Biochemist: The target is a bacterial Tachylectin 2 domain-containing protein, possibly just one domain of it. The binder is a nanobody, numbered sequentially along its chain.

Target: MSWDVHFINGYSRRVQVAIAFKENGCSQYGRPWGTRGWWVINPGGEVYVLDTNNRYFYYYAEATDGSRLWASPEGPFVPVLQAAFDSCIDIGSTAARNVGMRQRDLEVNNRWRLV

Starting nanobody: QVQLVESGGGLAKPGGSLRLSCVATGTLSNIYYMGWYRQAPGKDRELVAEIFRSGYTDYADSVKGRFTISRDDAKNAVYLQMSDLKSEDTAVYYCNIPELPSRYVLGDPDTYWGQGTRVTVSS

Predicted complex (target, then binder):
């Protein structure tokens, strides 16, 4: 079974989204998890971010003006870059910052609205 | 074996209140957040509210200001106080407690769901 994963910006400001997702090719560096960002979503917009057969994925989002965060204060913590990126969790970068990501269950829904 | 048991559902009139409870049996570790979901007939299951160990809460727009989530870590329990109920709140309500390997490690969680408790709001 596979899912096409979407985010919908239900917030009043522009949002950017980063994800962590199961990626077996990343096993060569350690854990089989990829990282990707950023999708920029204007208010009312919708973006496709991922095709996956893994039931679970993770995301982090922030309003580009700093007014709102969609994060997990408890982790798991995932490295992200200021610029667009497409990497693996265990590829190191001195430019990365760690953000706490929210876990989502794709058996519940494959479209997730940010409010 | 972990089992989640929801309770507190039932019939309510518009404007009424219900309090849902979800209690885990067994031992859970690395619980970072707990959540309530609901599914109305013919609709997708939706996130209603979630609460993190820190006490931070988040709500669906449709319930913000009317519903309050809370947790009791000593009992491995999560609660949903529902007030000012509306007909669109009619659904089966499920609690969810994902268990992750570590706050520092990505992974597929051991996810626990209850059987659900039905809430019906009718005039």
């Amino acid at each position: 079974m596979s899912w096409d994963v979407h985010f919908i910006n239900g917030y009043s400001r522009r949002v950017q989204v980063a994800i962590a997702f199961k990626e077996n090719g990343c096993s060569q560096y350690g854990r089989p998890w990829g990282t990707r960002g950023w999708w920029v979503i204007n208010p009312g917009g919708e973006v496709y971010v991922l095709d996956t057969n893994n039931r679970y994925f993770y995301y982090y989002a922030e309003a580009t003006d700093g007014s709102r965060l969609w994060a997990s204060p408890e982790g798991p913590f995932v490295p992200v870059l200021q610029a667009a990126f497409d990497s693996c969790i265990d590829i190191g970068s001195t430019a990365a910052r760690n953000v706490g990501m929210r876990q989502r269950d794709l058996e519940v829904n494959n479209r997730w609205r940010l409010v | 074996q972990v089992q989640l048991v929801e309770s507190g559902g039932g019939l309510a009139k518009p404007g009424g209140s219900l309090r849902l409870s979800c209690v885990a049996t067994g031992t859970l570790s690395n619980i970072y957040y707990m959540g309530w979901y609901r599914q109305a007939p013919g609709k997708d299951r939706e996130l209603v509210a979630e609460i993190f160990r820190s006490g931070y809460t988040d709500y669906a727009d449709s319930v913000k200001g009317r519903f309050t989530i809370s947790r009791d870590d000593a009992k491995n329990a999560v609660y949903l106080q529902m007030s000012d109920l509306k007909s669109e709140d009619t659904a089966v309500y499920y609690c969810n407690i994902p268990e992750l390997p570590s706050r520092y490690v990505l992974g597929d969680p051991d996810t626990y769901w209850g059987q659900g408790t039905r809430v019906t709001v009718s005039s």

What is the site like?

Structural biologist: It spans strands and loops, mixing aromatic side chains with charged ones. All structures and changes in binding here are computed, not measured.

Biochemist: Each step mutates the baseline, the best nanobody so far. Is Phe52 to Leu, in CDR2, a predicted downgrade?

Structural biologist: Yes, a large one. Phe52 rests against the target's Ser72, Pro73 and Glu74, whereas the Leu variant cannot be placed reliably. That loop may need a broad, flat ring.

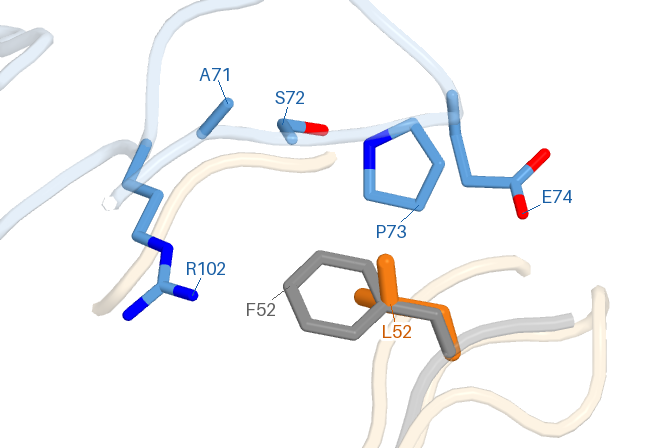
Phe52 to Leu, overlaid on the baseline pose near target Ser72, Pro73 and Glu74, with the old side chain gray, the new orange and target residues blue. Only one of the repeated predictions is pictured each time, with dashes for its possible hydrogen bonds; the text counts only contacts that most of the models share.

Biochemist: Do Tyr32 to Asn, Glu50 to Asp and Arg53 to Leu together strengthen predicted binding?

Structural biologist: No, it gets much weaker, with no dependable pose. In the baseline, CDR1's Tyr32 lies against target Glu74, which CDR2's Arg53 grazes, while Glu50 forms salt bridges with target Arg102 and Arg104. Shorter Asp might not reach them, but no mutation can be singled out.

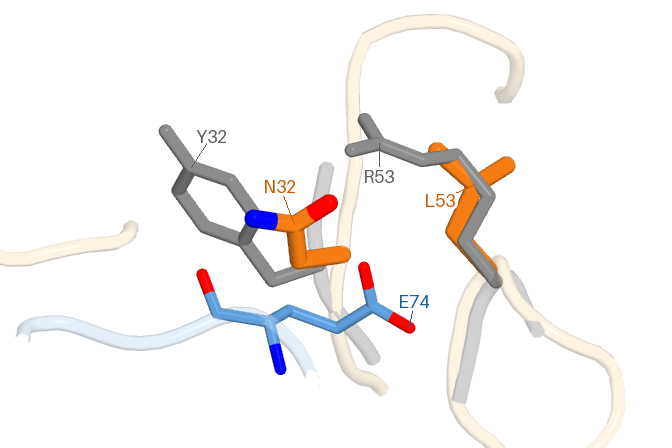
Tyr32 to Asn and Arg53 to Leu, overlaid on the baseline pose near target Glu74.

Biochemist: Does Pro109 to Gly, in CDR3, hold the target more tightly?

Structural biologist: Seemingly not; its predicted grip loosens. Proline sits against target Tyr56 and Gln103, while glycine only brushes Tyr56, and binder Leu106 leaves target Ala20. Proline probably supplies both contact surface and loop stiffness.

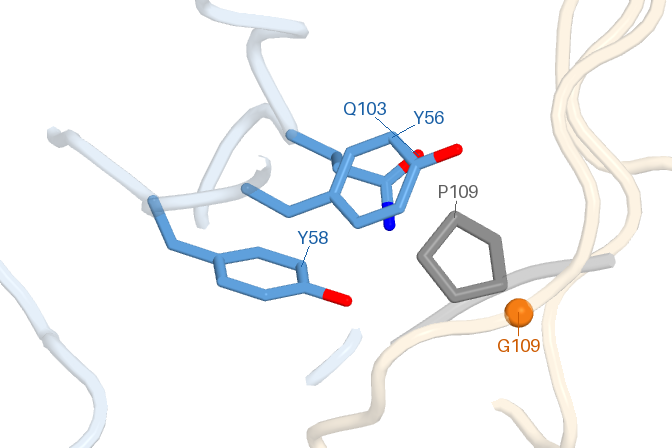
Pro109 to Gly beside target Tyr56, Tyr58 and Gln103.

Biochemist: Should neighboring Asp108 to Leu count as a downgrade?

Structural biologist: Yes, a severe one in the prediction, leaving the pose uncertain. Asp108 pairs with target Lys22, hydrogen-bonds to Asn54 and leans on Tyr56. Leucine can make neither polar interaction.

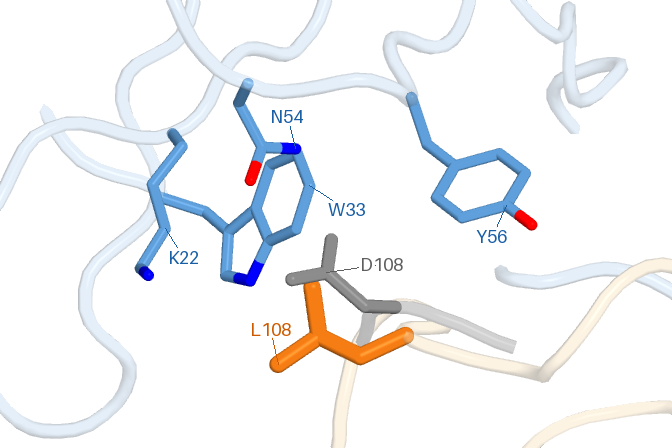
Asp108 to Leu among target Lys22, Trp33, Asn54 and Tyr56.

Biochemist: Does Leu100 to Ala, also in CDR3, strengthen the hold?

Structural biologist: No, predicted binding gets far weaker, and no convincing pose emerges. Leu100 only skims target Tyr58 and Pro76, which hardly explains that. It may support CDR3's shape.

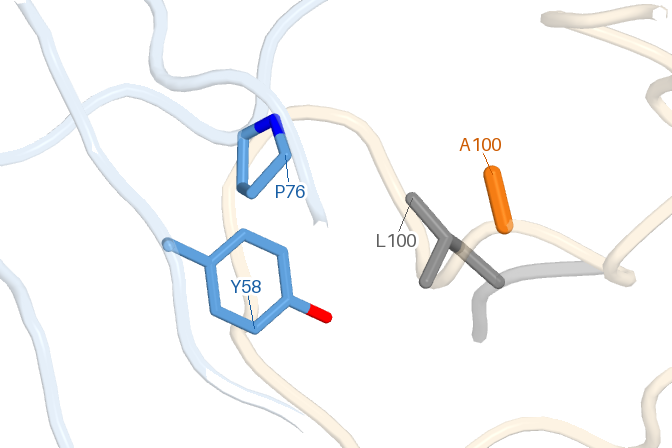
Leu100 to Ala near target Tyr58 and Pro76.

Biochemist: Does Pro98 to Val, early in CDR3, grip more tightly?

Structural biologist: Seemingly yes, by a large predicted margin, and it becomes the baseline. Either residue just grazes target Gln103. Elsewhere, binder Tyr32 gains a hydrogen bond to target Ser72, while Asp108 loses its salt bridge to target Lys22. Removing proline's backbone constraint may let the loops settle better.

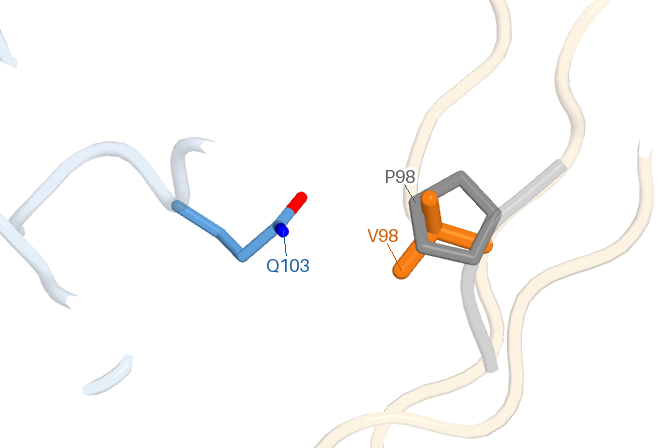
Pro98 to Val near target Gln103.

Biochemist: Is Asp108 to Ser a downgrade from this baseline?

Structural biologist: Yes, a large predicted one. Serine still meets target Tyr56 but loses the hydrogen bond to Asn54, and binder Arg53 slips off target Glu74. Polarity alone seems insufficient without aspartate's reach or charge.

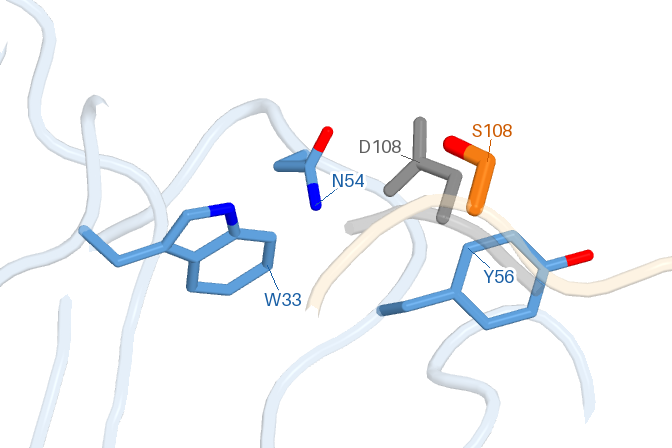
Asp108 to Ser beside target Trp33, Asn54 and Tyr56.

Biochemist: Do Asn30 to Ser, Asp58 to Asn and Val98 to Glu strengthen binding?

Structural biologist: No, it is predicted to weaken greatly, with no reliable placement. CDR1's Asn30 has no lasting contact and Val98 scarcely reaches target Gln103, but CDR2's Asp58 forms salt bridges with target Arg68 and Arg102. Neutralizing it is a plausible cause, though Glu98 could also disturb CDR3.

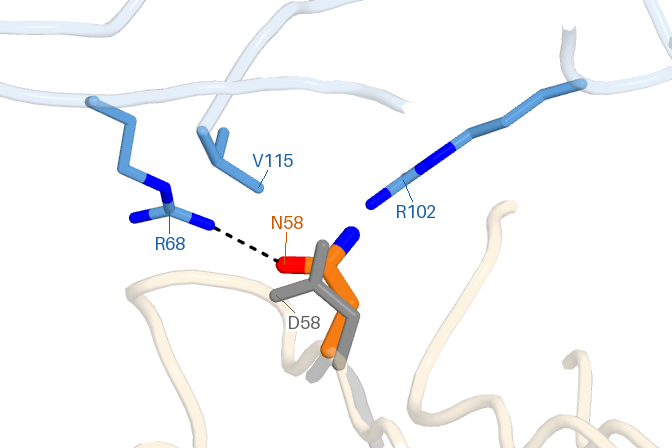
Asp58 to Asn near target Arg68, Arg102 and Val115.

Biochemist: Does Asp108 to Phe hold on more tightly?

Structural biologist: Seemingly not; the modelled grip loosens sharply and the pose becomes uncertain. Target Trp33 and Tyr56 offer aromatic neighbors, but phenylalanine cannot keep the hydrogen bond to Asn54. Taken with Leu and Ser, this suggests a specific need for the carboxylate.

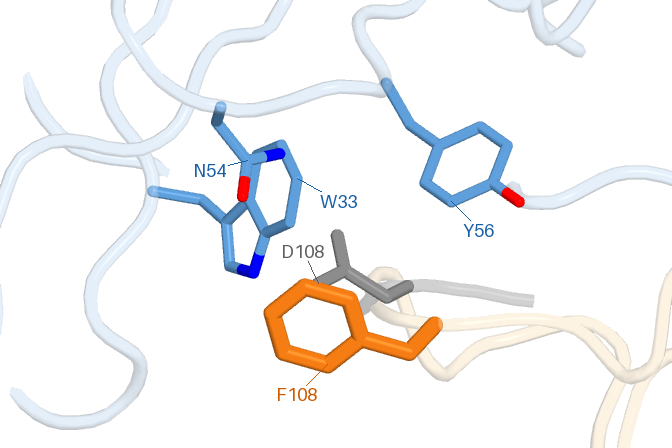
Asp108 to Phe beside target Trp33, Asn54 and Tyr56.

Biochemist: Is Leu28 to Ile, in CDR1, a downgrade?

Structural biologist: No, essentially a lateral move in the prediction, so the baseline stays. Neither residue steadily touches the target. Binder Leu100 settles against target Tyr58, without evident benefit.

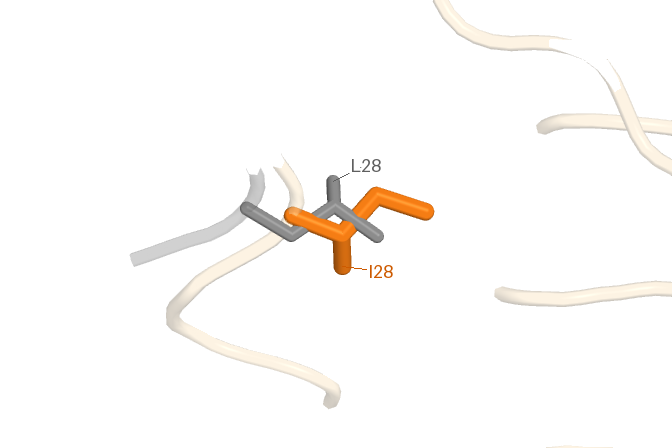
Leu28 to Ile, with no target residue close enough to draw.

Biochemist: Does Val105 to Lys, in CDR3, strengthen the hold?

Structural biologist: No, predicted binding stays roughly where it is, and Val105 remains. Valine brushes target Arg31 and Pro76, lysine only Pro76. Among other shifts, binder Asp108 regains target Lys22, while binder Tyr104 loses its backbone hydrogen bond to target Arg31. The position seems peripheral enough to tolerate a charge.

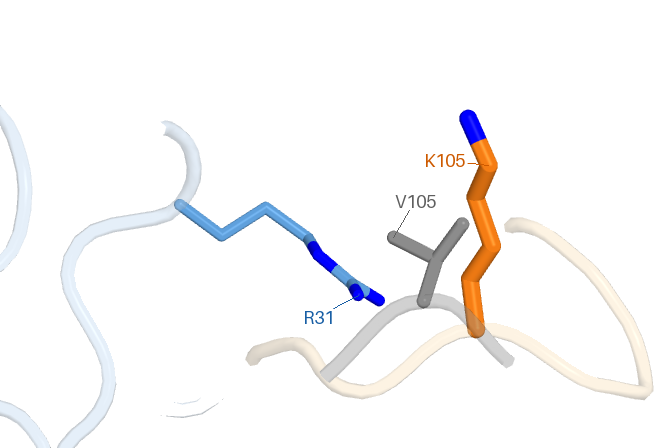
Val105 to Lys near target Arg31.

Biochemist: Does Tyr32 to Gln grip more tightly?

Structural biologist: Seemingly not; the predicted grip loosens. Glutamine keeps tyrosine's hydrogen bonds to target Ser72 and the Gly75 backbone, adds others to the Met101 and Gln103 backbones, and trades packing against Glu74 for Arg102. These contacts don't explain the decline; extra hydrogen bonds need not help.

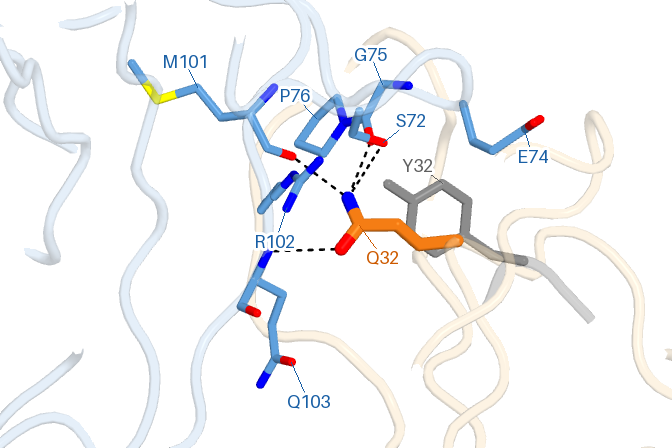
Tyr32 to Gln among target Ser72, Glu74, Gly75, Met101, Arg102 and Gln103.

Biochemist: Should Glu50 to Lys count as a downgrade?

Structural biologist: Yes, a large predicted one, with no trustworthy pose. It puts a positive charge where glutamate pairs with target Arg102 and Arg104, so repulsion is likely.

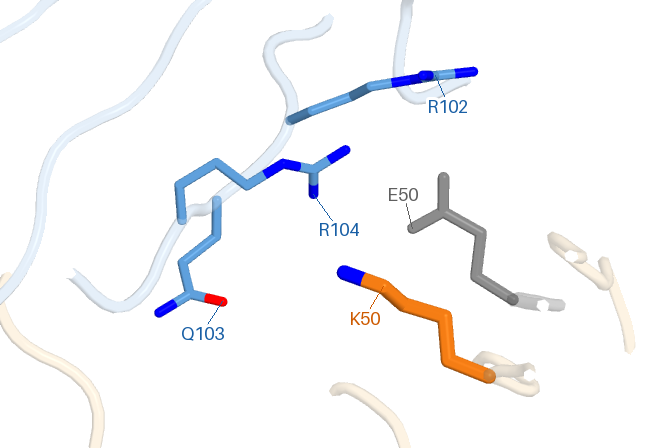
Glu50 to Lys beside target Arg102, Gln103 and Arg104.

Biochemist: Does Phe52 to Leu strengthen binding now that Val98 is present?

Structural biologist: No, predicted binding gets much weaker. Leucine keeps target Ser72 and Pro73 but loses the ring's contact with Arg102, and binder Tyr104 loses its bond to target Arg31. New polar contacts, binder Tyr56 to target Arg102 and binder Asp108 to target Lys22, apparently cannot compensate.

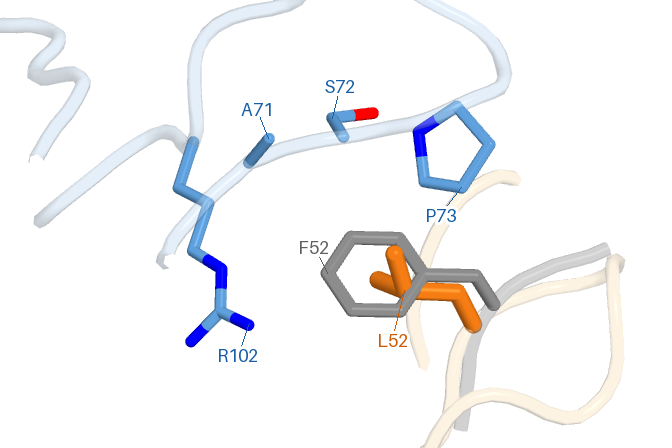
Phe52 to Leu beside target Ser72, Pro73 and Arg102.

Biochemist: Does Gly107 to Val, in CDR3, hold more tightly?

Structural biologist: Seemingly yes; the predicted grip improves, making this the baseline. The backbone hydrogen bond to target Tyr58 persists, and binder Asp108 recovers its salt bridge to target Lys22. Valine may steady the loop, since that bridge also returns in variants that fare no better.

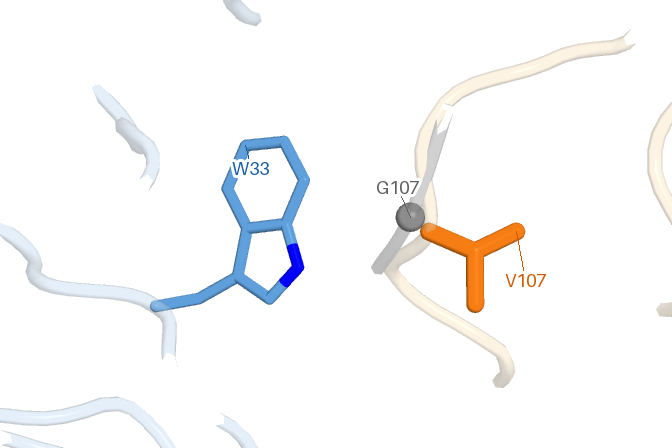
Gly107 to Val near target Trp33.

Biochemist: Are Tyr32 to Glu, Phe52 to Tyr and CDR3's Arg103 to Gly together a downgrade?

Structural biologist: No, a predicted upgrade, and all are carried forward. Glu32 hydrogen-bonds to target Ser72, though it sits near the like-charged Glu74 that tyrosine lay against. Tyr52 keeps the ring's contacts and adds a hydrogen bond to target Arg102. Gly103 gives up arginine's packing against target Phe77, keeps their backbone hydrogen bond, and adds one to Glu74. Glycine's flexibility may allow that closer pairing, but the credit cannot be divided.

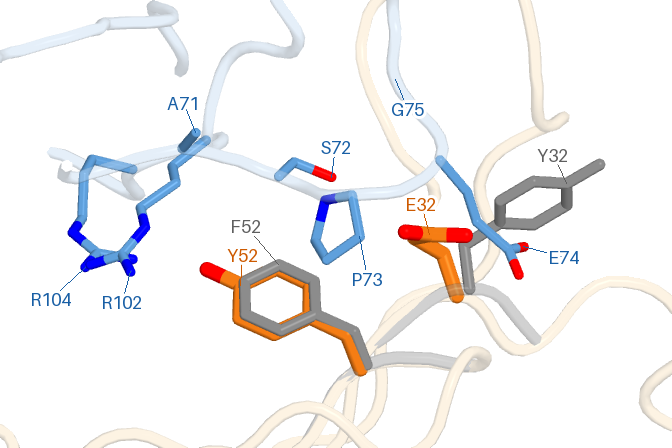
Phe52 to Tyr and Tyr32 to Glu near target Ser72, Pro73, Glu74 and Arg102.

Biochemist: Does Tyr33 to Thr, in CDR1, strengthen the hold?

Structural biologist: Yes, it strengthens predicted binding and becomes the baseline. Tyrosine only grazes target Gln103 and Arg104, whereas threonine hydrogen-bonds to Gln103, as binder Glu32 now does. Binder Arg53 and Ser54 gain backbone hydrogen bonds to target Glu74, although binder Glu50 and Tyr52 lose their bonds to target Arg102. The smaller side chain may let the loops seat more closely.

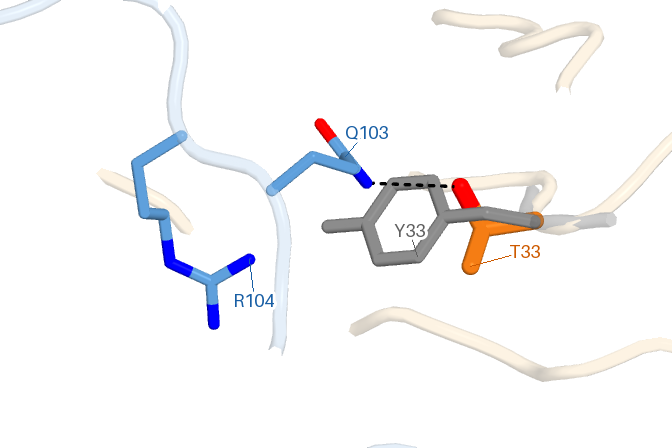
Tyr33 to Thr beside target Gln103 and Arg104.

Biochemist: Does Tyr52 to Arg grip more tightly?

Structural biologist: Seemingly not; the predicted grip loosens greatly, with no credible pose. The ring against target Ser72 and Pro73 gives way to a flexible cation near Arg102. As with leucine, losing the aromatic face probably matters.

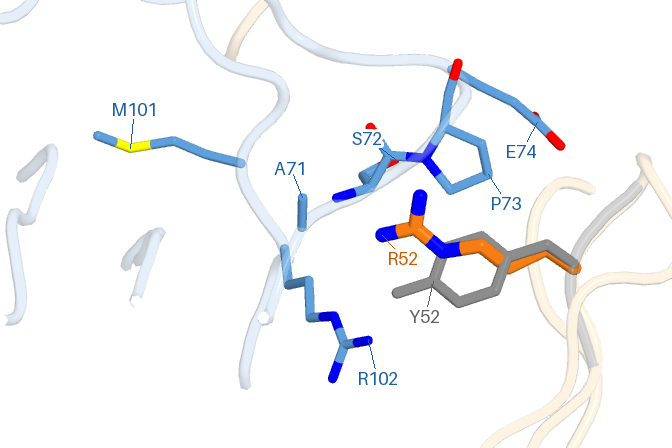
Tyr52 to Arg, overlaid on the baseline pose near target Ser72, Pro73, Glu74 and Arg102.

Biochemist: Which design comes out best overall?

Structural biologist: The one carrying Glu32, Thr33, Tyr52, Val98, Gly103 and Val107. It is predicted to bind far better than the start, with a confidently modelled interface.

Final nanobody: QVQLVESGGGLAKPGGSLRLSCVATGTLSNIETMGWYRQAPGKDRELVAEIYRSGYTDYADSVKGRFTISRDDAKNAVYLQMSDLKSEDTAVYYCNIVELPSGYVLVDPDTYWGQGTRVTVSS

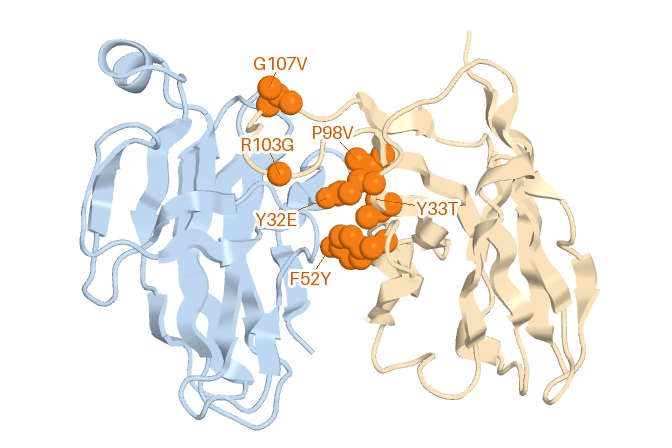
The final complex, with the target pale blue, the binder pale orange and side chains that differ from the start as orange spheres.

Biochemist: So what does this target want from a binder?

Structural biologist: The predictions favor acidic side chains at binder positions 50 and 58, facing the target's Arg104, Arg68 and Arg102, and Asp108 beside its Lys22 and Asn54. They favor an aromatic ring at 52 against target Ser72 and Pro73, and a small hydrogen-bonding residue at 33 for target Gln103.

In CDR3, they favor valines at 98 and 107, Leu100 by target Tyr58, and Pro109 on target Tyr56. Binder Tyr104 and Leu106, never varied, cover hydrophobic surface including target Phe77 and Trp33. Glu32 and Gly103 are supported only in combination with Tyr52.

The predictions argue against a positive charge at binder position 50, losing the ring at 52, replacing Asp108, shrinking Leu100 or Pro109, and glutamine at 32.